The target is a metalloregulator of the ArsR/SmtB transcription factor family, from Actinomycetota.

Target sequence: MSLMDVALCCPPVTDAVLDEDQAAELSGLLKALADPVRIRLVSLLAAAPNGELCACDLPELLDRAQPTVSHHLSQLTKAGIVEREQRGKWAWFRLRPEQLSAVCVALGGSAICGPDGAPQSGDPSRSGS

Starting binder sequence: MSDSSDSSSTIKKIKIAAGQLIALIQAAYEANKDGGVDLKELAKLVEDEAKSASKALKEVLDS

Predicted starting complex, target first:
């Protein structure tokens, strides 16, 4: 198995052009992910043992102040990338992997994954397309 | 039907950004497959990839 075969693989997508609604949705998702702290948050949520993390743990993990982390979590929640659930004193966050799959589908699919998650090509990193 | 062949530099930038993001998520899932990942170490390890993916996404948004 290659480095790419455990990711949520992008299924093959039709070559259809994005309509205006799809383009706006993709733009919102890309904007929410265009920050290194927010990408690190997504990675931590993807690696979370139970698929969720408490907002209370994230400042130490990211070496960031709580208000900064809370701001980034709000941006991800507004974009629909994460779900927020208040559990008493602290909010808990889960990754919504279907939103990341939507980015992959909109981008024309990837040659990195086959139908069963196995790589189809020998170049899972960016080959320059 | 003939799809547009607008595989322009914009589409290439989108594919690069998606590839970097997928690689980062794949690394996170690999780290978690046995529940043995130290999340603090993971956050440090992905910092450079997150900067690269963020830059690629910003280039898509600027184009």
């Amino acid at each position: 198995m290659s480095l790419m075969d455990v990711a949520l693989c992008c299924p093959p997508v039709t070559d259809a052009v994005l309509d205006e609604d799809q383009a706006a949705e993709l733009s919102g998702l890309l904007k929410a992910l265009a920050d290194p702290v927010r990408i690190r948050l997504v990675s931590l949520l993807a690696a979370a043992p139970n698929g969720e993390l408490c907002a209370c743990d994230l400042p130490e993990l990211l070496d960031r102040a709580q208000p900064t982390v809370s701001h980034h979590l709000s941006q991800l929640t507004k974009a629909g990338i994460v779900e927020r659930e208040q559990r008493g004193k602290w909010a808990w966050f889960r990754l919504r992997p279907e939103q990341l799959s939507a980015v992959c589908v909109a981008l024309g699919g990837s040659a990195i994954c086959g139908p069963d998650g196995a790589p189809q090509s020998g170049d899972p990193s960016r080959s320059g397309s | 039907m003939s799809d547009s062949s607008d595989s322009s530099s914009t589409i290439k930038k989108i594919k690069i950004a998606a590839g970097q993001l997928i690689a980062l998520i794949q690394a996170a899932y690999e780290a978690n497959k046995d529940g043995g990942v130290d999340l603090k170490e993971l956050a440090k390890l992905v910092e450079d990839e997150a900067k690269s993916a963020s830059k690629a996404l910003k280039e898509v948004l600027d184009s």

None of these binders has been made or tested, so every structure and outcome is a computed prediction.

## Mutant 1: L24E/K58P/L61K

The binder bearing L24E/K58P/L61K is predicted to fall far below the baseline, which is the starting design. No reliable bound structure emerges. In the baseline, binder Leu24 grazes target Ile39 and Ser43, while on the binder's second helix Lys58 rests against target Ala34 and Leu61 against target Leu30 and Lys31. Replacing leucines with charged residues and putting proline in a helix are both plausible liabilities, but their effects cannot be separated here.

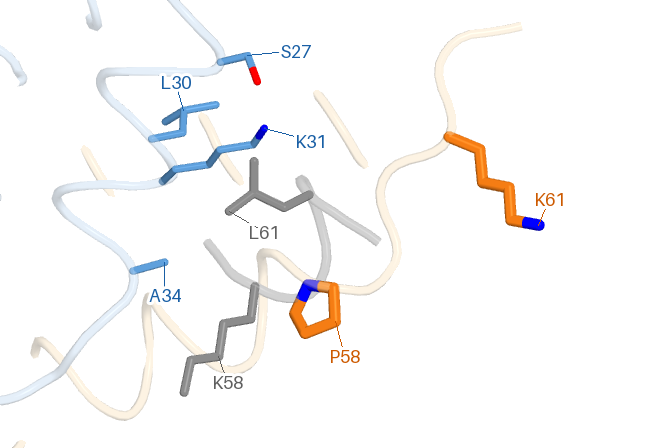
L61K and K58P, laid onto the earlier pose near target Ser27, Leu30, Lys31 and Ala34, with old side chains gray, new ones orange and target residues blue. In every panel, a dashed line is a polar contact in that particular model; the description keeps to bonds found in a majority of the models.

## Mutant 2: K40A/A43G/E47K

As a result of K40A/A43G/E47K, much predicted affinity is lost, and the binder cannot be placed with confidence. In the baseline, its Lys40 touches target Leu61, its Ala43 meets target Leu44 and hydrogen-bonds through the backbone to target Arg40, and its Glu47 lies against that same arginine. Lysine there could repel the arginine, and glycine could loosen the helix.

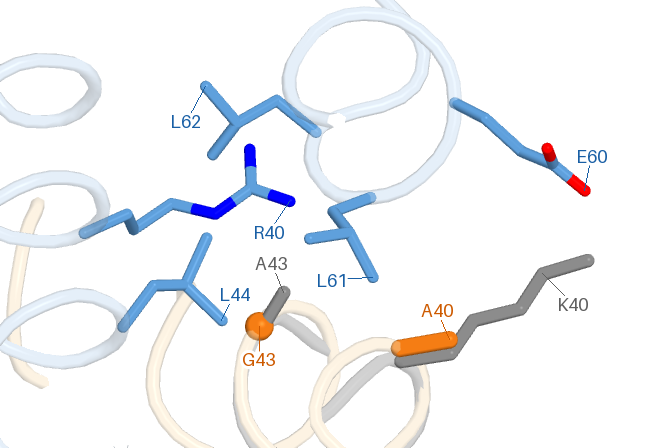
A43G and K40A near target Arg40, Leu44, Glu60 and Leu61.

## Mutant 3: A50L

With A50L in place, the binder is predicted to underperform the baseline badly. Ala50, on the second helix, nestles among target Pro36, Ile39 and Arg40. The leucine version finds no dependable binding position, which suggests that this hollow has room for little more than a methyl group.

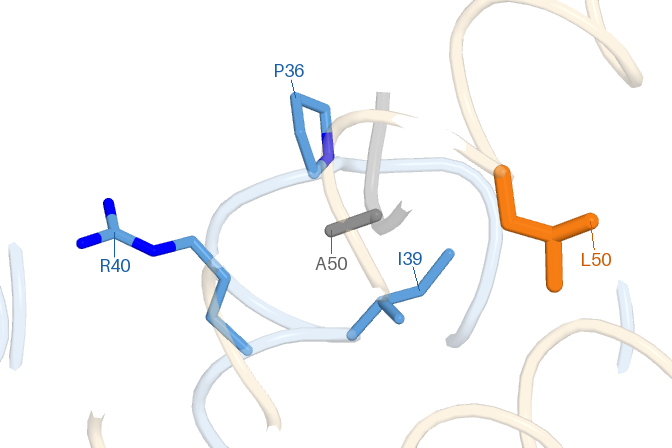
A50L laid onto the earlier pose beside target Pro36, Ile39 and Arg40.

## Mutant 4: N32F

In a word, the prediction for N32F is worse, and by a wide margin. Binder Asn32 touches target Ala47 from the end of the first helix. With phenylalanine the bound arrangement becomes uncertain, perhaps because a rigid, nonpolar ring fits poorly at this edge of the site.

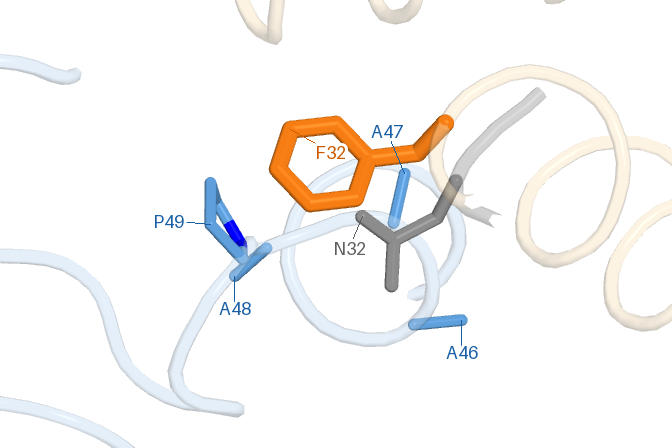
N32F laid onto the earlier pose near target Ala46, Ala47, Ala48 and Pro49.

## Mutant 5: I25L

The binder bearing I25L is predicted to underperform the baseline. Ile25, on the first helix, leans on target Leu100, and the mutant yields no trustworthy complex. Leucine is the same size and similarly hydrophobic but branches farther from the backbone, so shape probably matters here.

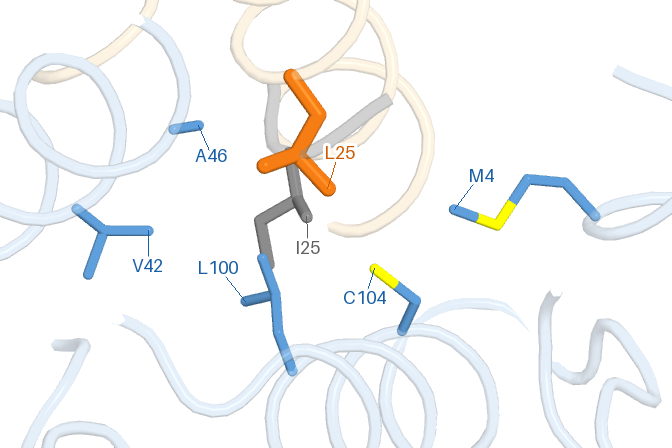
I25L near target Met4, Val42, Ala46, Leu100 and Cys104.

## Mutant 6: A28H

A28H costs predicted affinity relative to the baseline. Ala28, also on the first helix, sits against target Ser43 and Ala46. With histidine there is no convincing fit to inspect, but the likely problem is a ring crowding a spot where the helices come close.

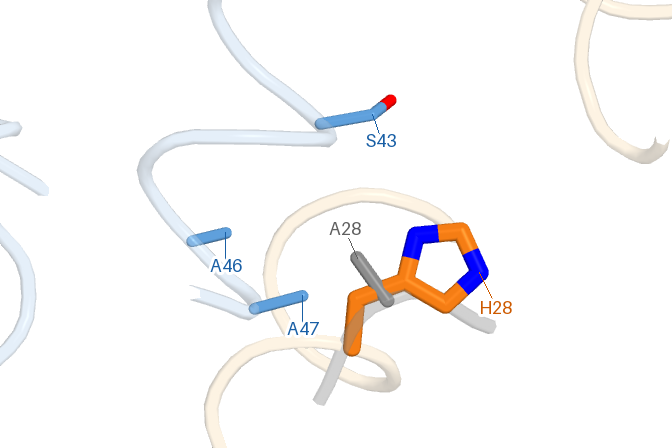
A28H beside target Ser43, Ala46 and Ala47.

## Mutant 7: N32R

With N32R in place, the binder is predicted to outbind the baseline, and it becomes the new baseline. Arginine keeps the asparagine's contact with target Ala47, while binder Ile25 loses target Leu100, so the contacts do not explain the gain. Size alone evidently was not phenylalanine's problem. A flexible chain with a polar tip may simply suit this edge.

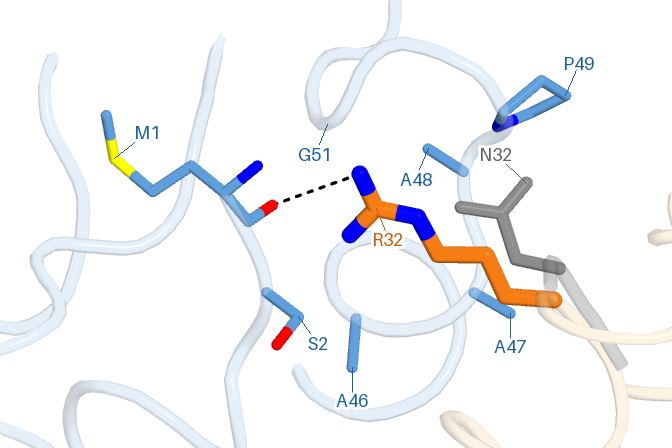
N32R near target Ala46, Ala47, Ala48 and Pro49.

## Mutant 8: L21I/L42F/S54A

The one-word prediction for L21I/L42F/S54A is better, and all three edits carry forward. Binder Ile21 keeps target Ile39 and adds Leu33. Binder Phe42 trades target Leu44 for Ser43 and Ala47. Binder Ala54 stays against target Asp35 and Pro36, giving up the serine's hydrogen bond to the Asp35 backbone.

Elsewhere, binder Lys15, Ile25 and Tyr29 pick up target Leu107, Ile112 and Cys113, respectively. Broader nonpolar contact and alanine's preference for helices may both help, though no single edit can take the credit.

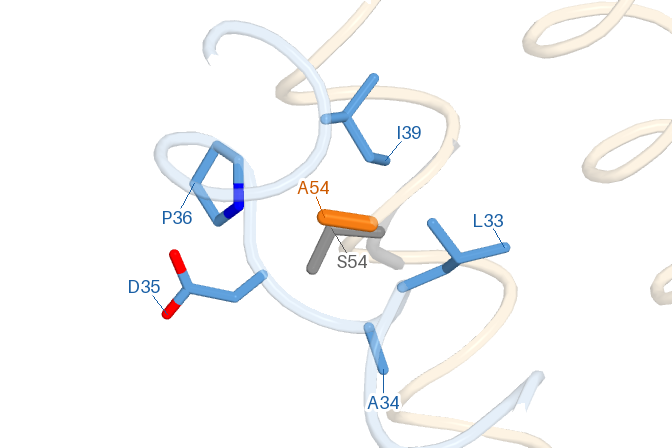
S54A near target Ala34, Asp35, Pro36 and Ile39.

## Mutant 9: K40R/A53R/L61S

The binder bearing K40R/A53R/L61S is expected to do far worse than the baseline, and its placement is unresolved. By now binder Lys40 forms a salt bridge with target Glu60, which arginine could in principle keep. Binder Ala53 only brushes target Ile39, yet may have no space to grow, and serine removes the hydrophobic bulk that binder Leu61 offers target Leu30 and Lys31. Any of these edits could contribute.

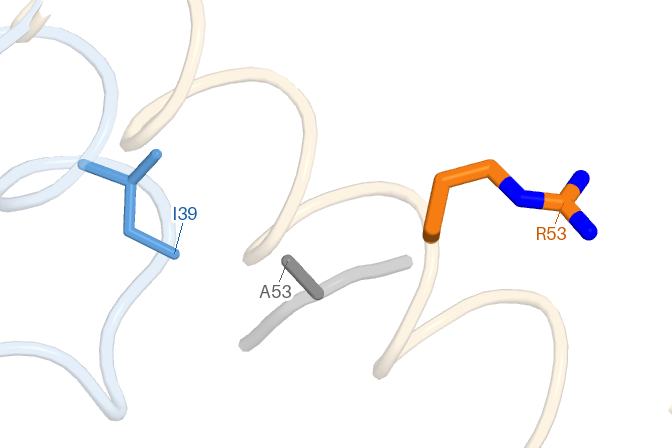
A53R laid onto the earlier pose beside target Ile39.

## Mutant 10: K15R/A18M/Q26R

As a result of K15R/A18M/Q26R, predicted affinity is gained, and this mutant becomes the baseline. All three edits lie on the first helix. Arg15 leaves target Leu107 to lie against target Pro12 and hydrogen-bond to the Pro11 backbone. Where Ala18 touched target Leu107, Met18 reaches into the hydrophobic patch of target Leu30, Leu33 and Val103. Arg26, like the glutamine, only skims the target.

The gain comes although binder Ile25, Tyr29 and Arg32 lose target Ile112, Cys113 and Pro115, respectively. Methionine filling a nonpolar recess is an appealing explanation, but it is not tested alone.

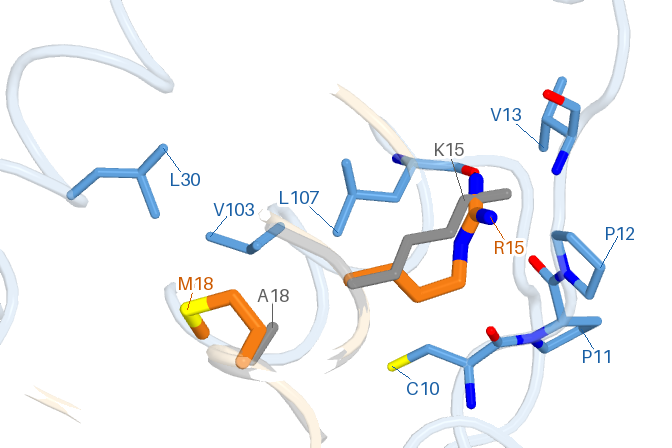
K15R and A18M near target Pro11, Pro12, Leu30, Val103 and Leu107, with the old binder laid onto the new pose.

## Mutant 11: G19I

With G19I in place, the binder is predicted to match the baseline, and the edit is not kept. Neither glycine nor isoleucine at this first-helix position makes lasting contact with the target, although binder Met18 now also touches target Leu107. Extra hydrophobic bulk seems to offer little when it has no partner.

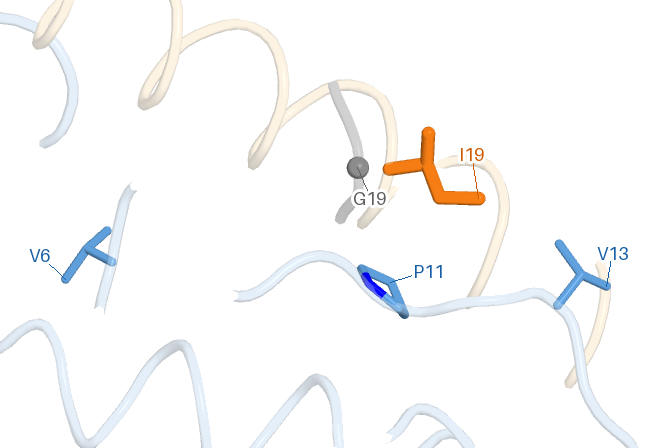
G19I with target Val6, Pro11 and Val13.

## Mutant 12: A28L

Summed up briefly, A28L is predicted to be much worse. Binder Ala28 now lies against target Ala46 and Ala47, and leucine leaves the complex without a well-defined structure. Since both a polar ring and a nonpolar branched chain do poorly here, lack of room is the simplest reading.

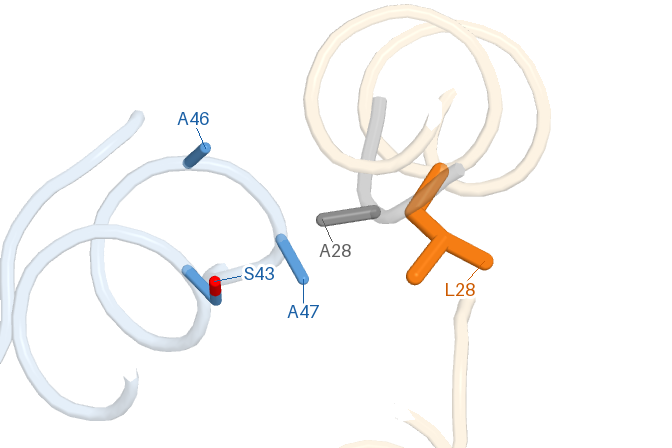
A28L beside target Ser43, Ala46 and Ala47.

## Mutant 13: Y29L

The binder bearing Y29L is predicted to perform like the baseline, which stays unchanged. Tyr29, late in the first helix, only grazes target Ala46, whereas leucine meets target Leu3 and Met4 as the binder shifts position. Binder Met18 gains target Leu107, binder Arg26 hydrogen-bonds to the target's Ala7 backbone, and binder Lys40 forms a salt bridge with target Glu60. New contacts need not add up to a better design.

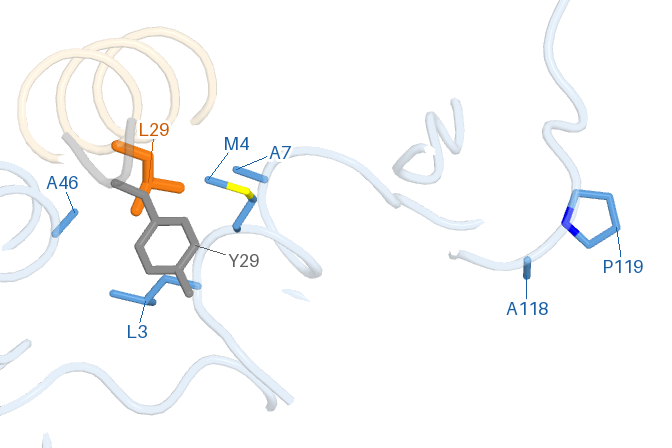
Y29L near target Leu3, Met4, Ala7 and Ala46.

## Mutant 14: R15M/A43T/K58M

R15M/A43T/K58M brings a large loss of predicted affinity. Binder Met15 gives up target Pro11 and Pro12 for Leu107, while binder Met58 keeps target Ala34. Binder Thr43 touches target Ser43 and Leu44, but the backbone hydrogen bond to target Arg40 is gone.

Binder Ala50 also loses target Pro36 and Arg40, and binder Met18 loses target Leu30. The branched threonine may be prying the second helix away, though the edits are not separated.

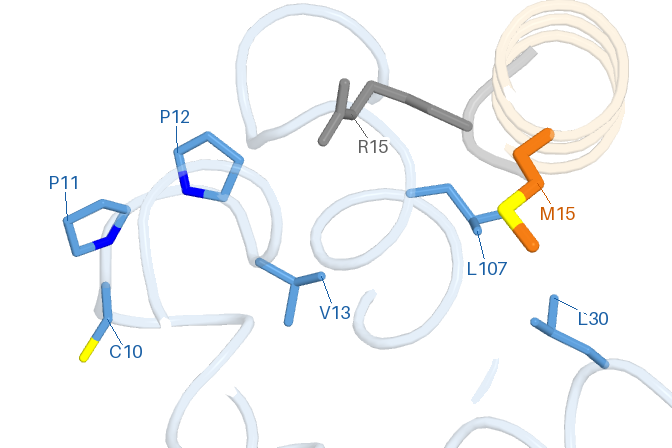
R15M near target Pro11, Pro12, Leu30 and Leu107.

## Mutant 15: I11S/M18F/L39W

With I11S/M18F/L39W in place, the binder is predicted to trail the baseline by far. Binder Ser11 loses the isoleucine's faint contact with target Ala16 and Leu107. Binder Phe18 keeps target Leu33 and Val103, drops Leu30, and adds Cys10, Leu100, Cys104 and Leu107. On the second helix, Trp39 retains target Leu44, Ala47 and Leu61 and extends to Ala48 and Pro49.

Binder Lys40 pairs with target Glu60, but binder Arg32 loses target Ala48. The wider contacts do not explain the drop, although the rings might be straining the fit.

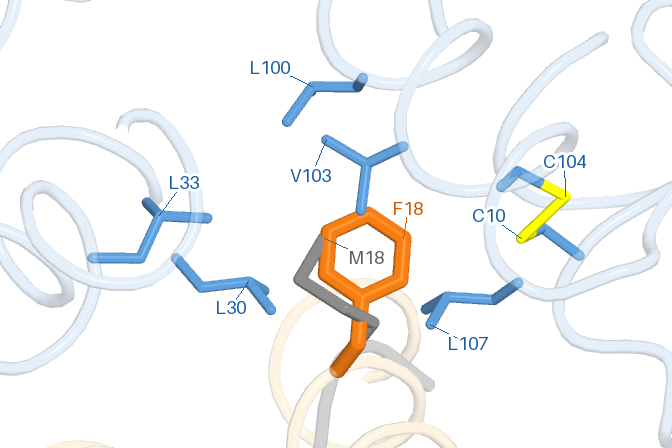
M18F among target Cys10, Leu30, Leu33, Leu100, Val103, Cys104 and Leu107.

## Mutant 16: L24A

The short verdict on L24A is much worse predicted binding. Binder Leu24 only brushes target Ile39 and Ser43, and alanine still brushes Ser43. Binder Ile25 and Tyr29 gain target Ala46 and Met4, respectively, while binder Met18 loses target Leu30. These modest changes hardly account for so large a drop. Leucine may support the binder's own fold or hold its first helix in position.

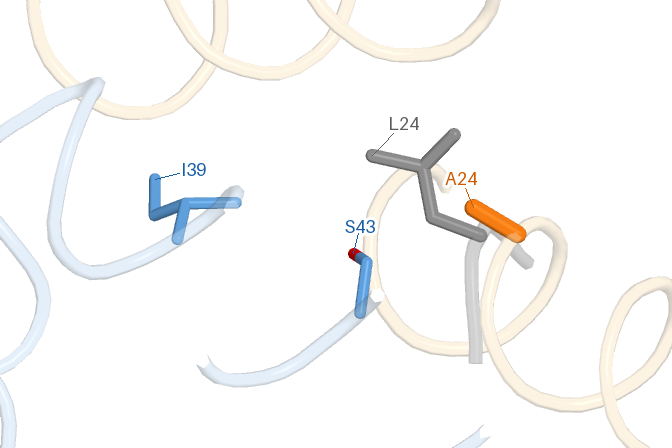
L24A beside target Ile39 and Ser43.

## Mutant 17: R15K

The binder bearing R15K is predicted to perform about as well as the baseline, so arginine stays. Lysine returns to target Leu107, giving up target Pro12 and the hydrogen bond to the Pro11 backbone. That bond therefore seems dispensable. The gain in mutant 10 more likely comes from A18M, Q26R or both, and losing the bond is unlikely to explain mutant 14 by itself.

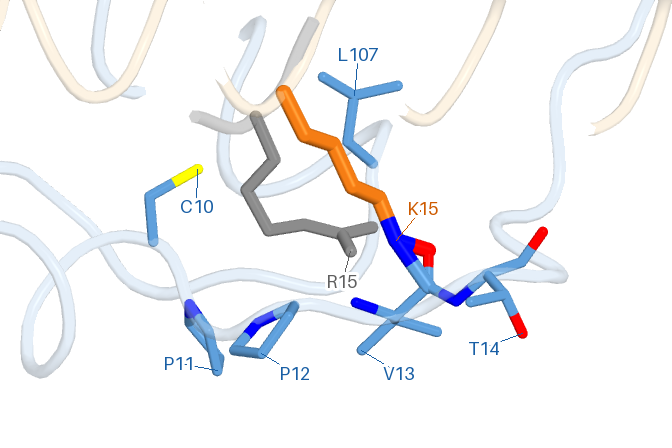
R15K near target Pro11, Pro12, Val13 and Leu107.

## Mutant 18: I22L/I25V/L39F

As a result of I22L/I25V/L39F, predicted affinity is lost. Binder Leu22 swaps target Ile112 for Leu8 and Leu100. The shorter binder Val25 keeps target Leu95 but exchanges Val42 and Leu100 for Leu8 and Ala46. Binder Phe39 keeps target Ala47 and Leu61 and adds Ala48, Pro49 and Leu53, but leaves Leu44. Every edit stays hydrophobic, so a poorer match of shapes is plausible, with no single cause identifiable.

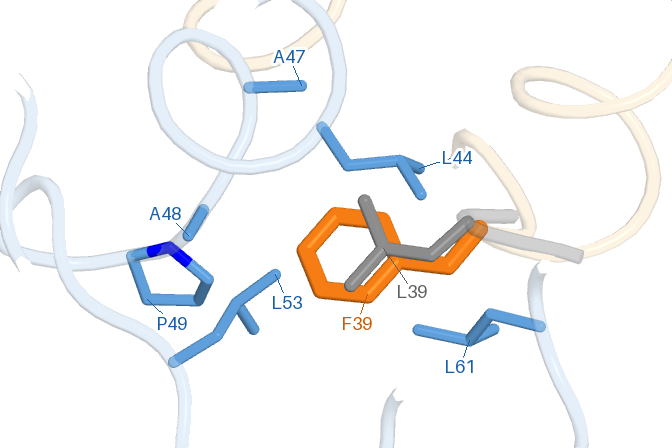
L39F among target Leu44, Ala47, Ala48, Pro49, Leu53 and Leu61.

## Mutant 19: L24F/A28N/L39I

With L24F/A28N/L39I in place, the binder is predicted to fall far short of the baseline, with no credible docking position. The edits replace binder Leu24 near target Ile39 and Ser43, binder Ala28 against target Ala46 and Ala47, and binder Leu39 against target Leu44, Ala47 and Leu61. Enlarging Ala28 is suspect given mutants 6 and 12, but the other edits may share responsibility.

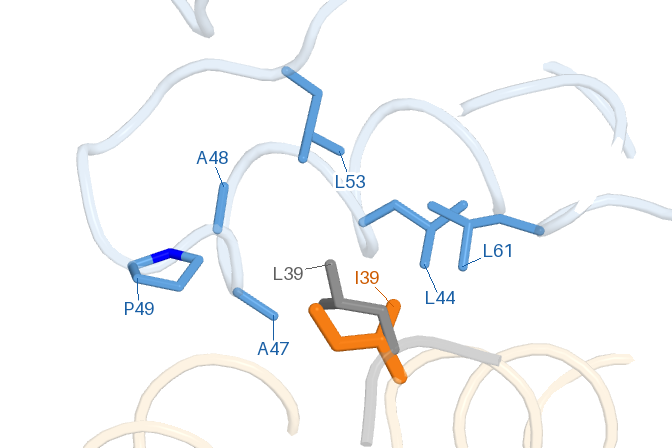
L39I near target Leu44, Ala47, Leu53 and Leu61.

## What the predictions favor

The best design is mutant 10, which carries K15R/A18M/L21I/Q26R/N32R/L42F/S54A. It has a confidently modelled interface and is predicted to bind far better than the starting design.

Final binder sequence: MSDSSDSSSTIKKIRIAMGQIIALIRAAYEARKDGGVDLKEFAKLVEDEAKSAAKALKEVLDS

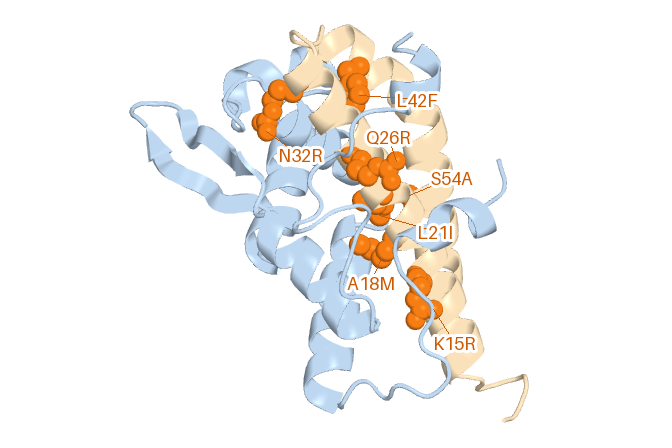
The whole final complex, with the target pale blue, the binder pale orange and side chains that differ from the start as orange spheres.

The predictions favor two helices presenting well-fitted, mostly nonpolar side chains. On the binder's first helix, Ile14, Met18 and Ile21 cover the target patch of Leu30, Leu33, Ile39, Val103 and Leu107. Binder Ile22 meets target Ile112, and binder Ile25 meets target Val42, Leu95 and Leu100. At binder position 32, flexible, polar arginine is favored, and in the final model it lies along target Ala47 to Pro49 and hydrogen-bonds to the Ala48 backbone.

On the second helix, Leu39 and Phe42 cover target Ser43, Leu44, Ala47 and Leu61, while Leu57, Lys58 and Leu61 cover target Leu30, Lys31, Leu33 and Ala34. Between these groups, binder Ala43, Glu47, Ala50 and Ala54 lie along target Asp35 to Leu44. The evidence for small side chains is clearest at binder positions 28 and 50, and only suggestive at 43 and 54. Binder positions 15, 19 and 29 each tolerate the single substitution tried.

The single edits argue against enlarging binder Ala28 or Ala50, trimming Leu24, swapping Ile25 for leucine, or placing phenylalanine at 32. Less certainly, since these edits come only in combination, the predictions discourage replacing binder Leu39 or Leu61, putting proline or glycine in the second helix, and setting a positive charge at binder position 47 against target Arg40.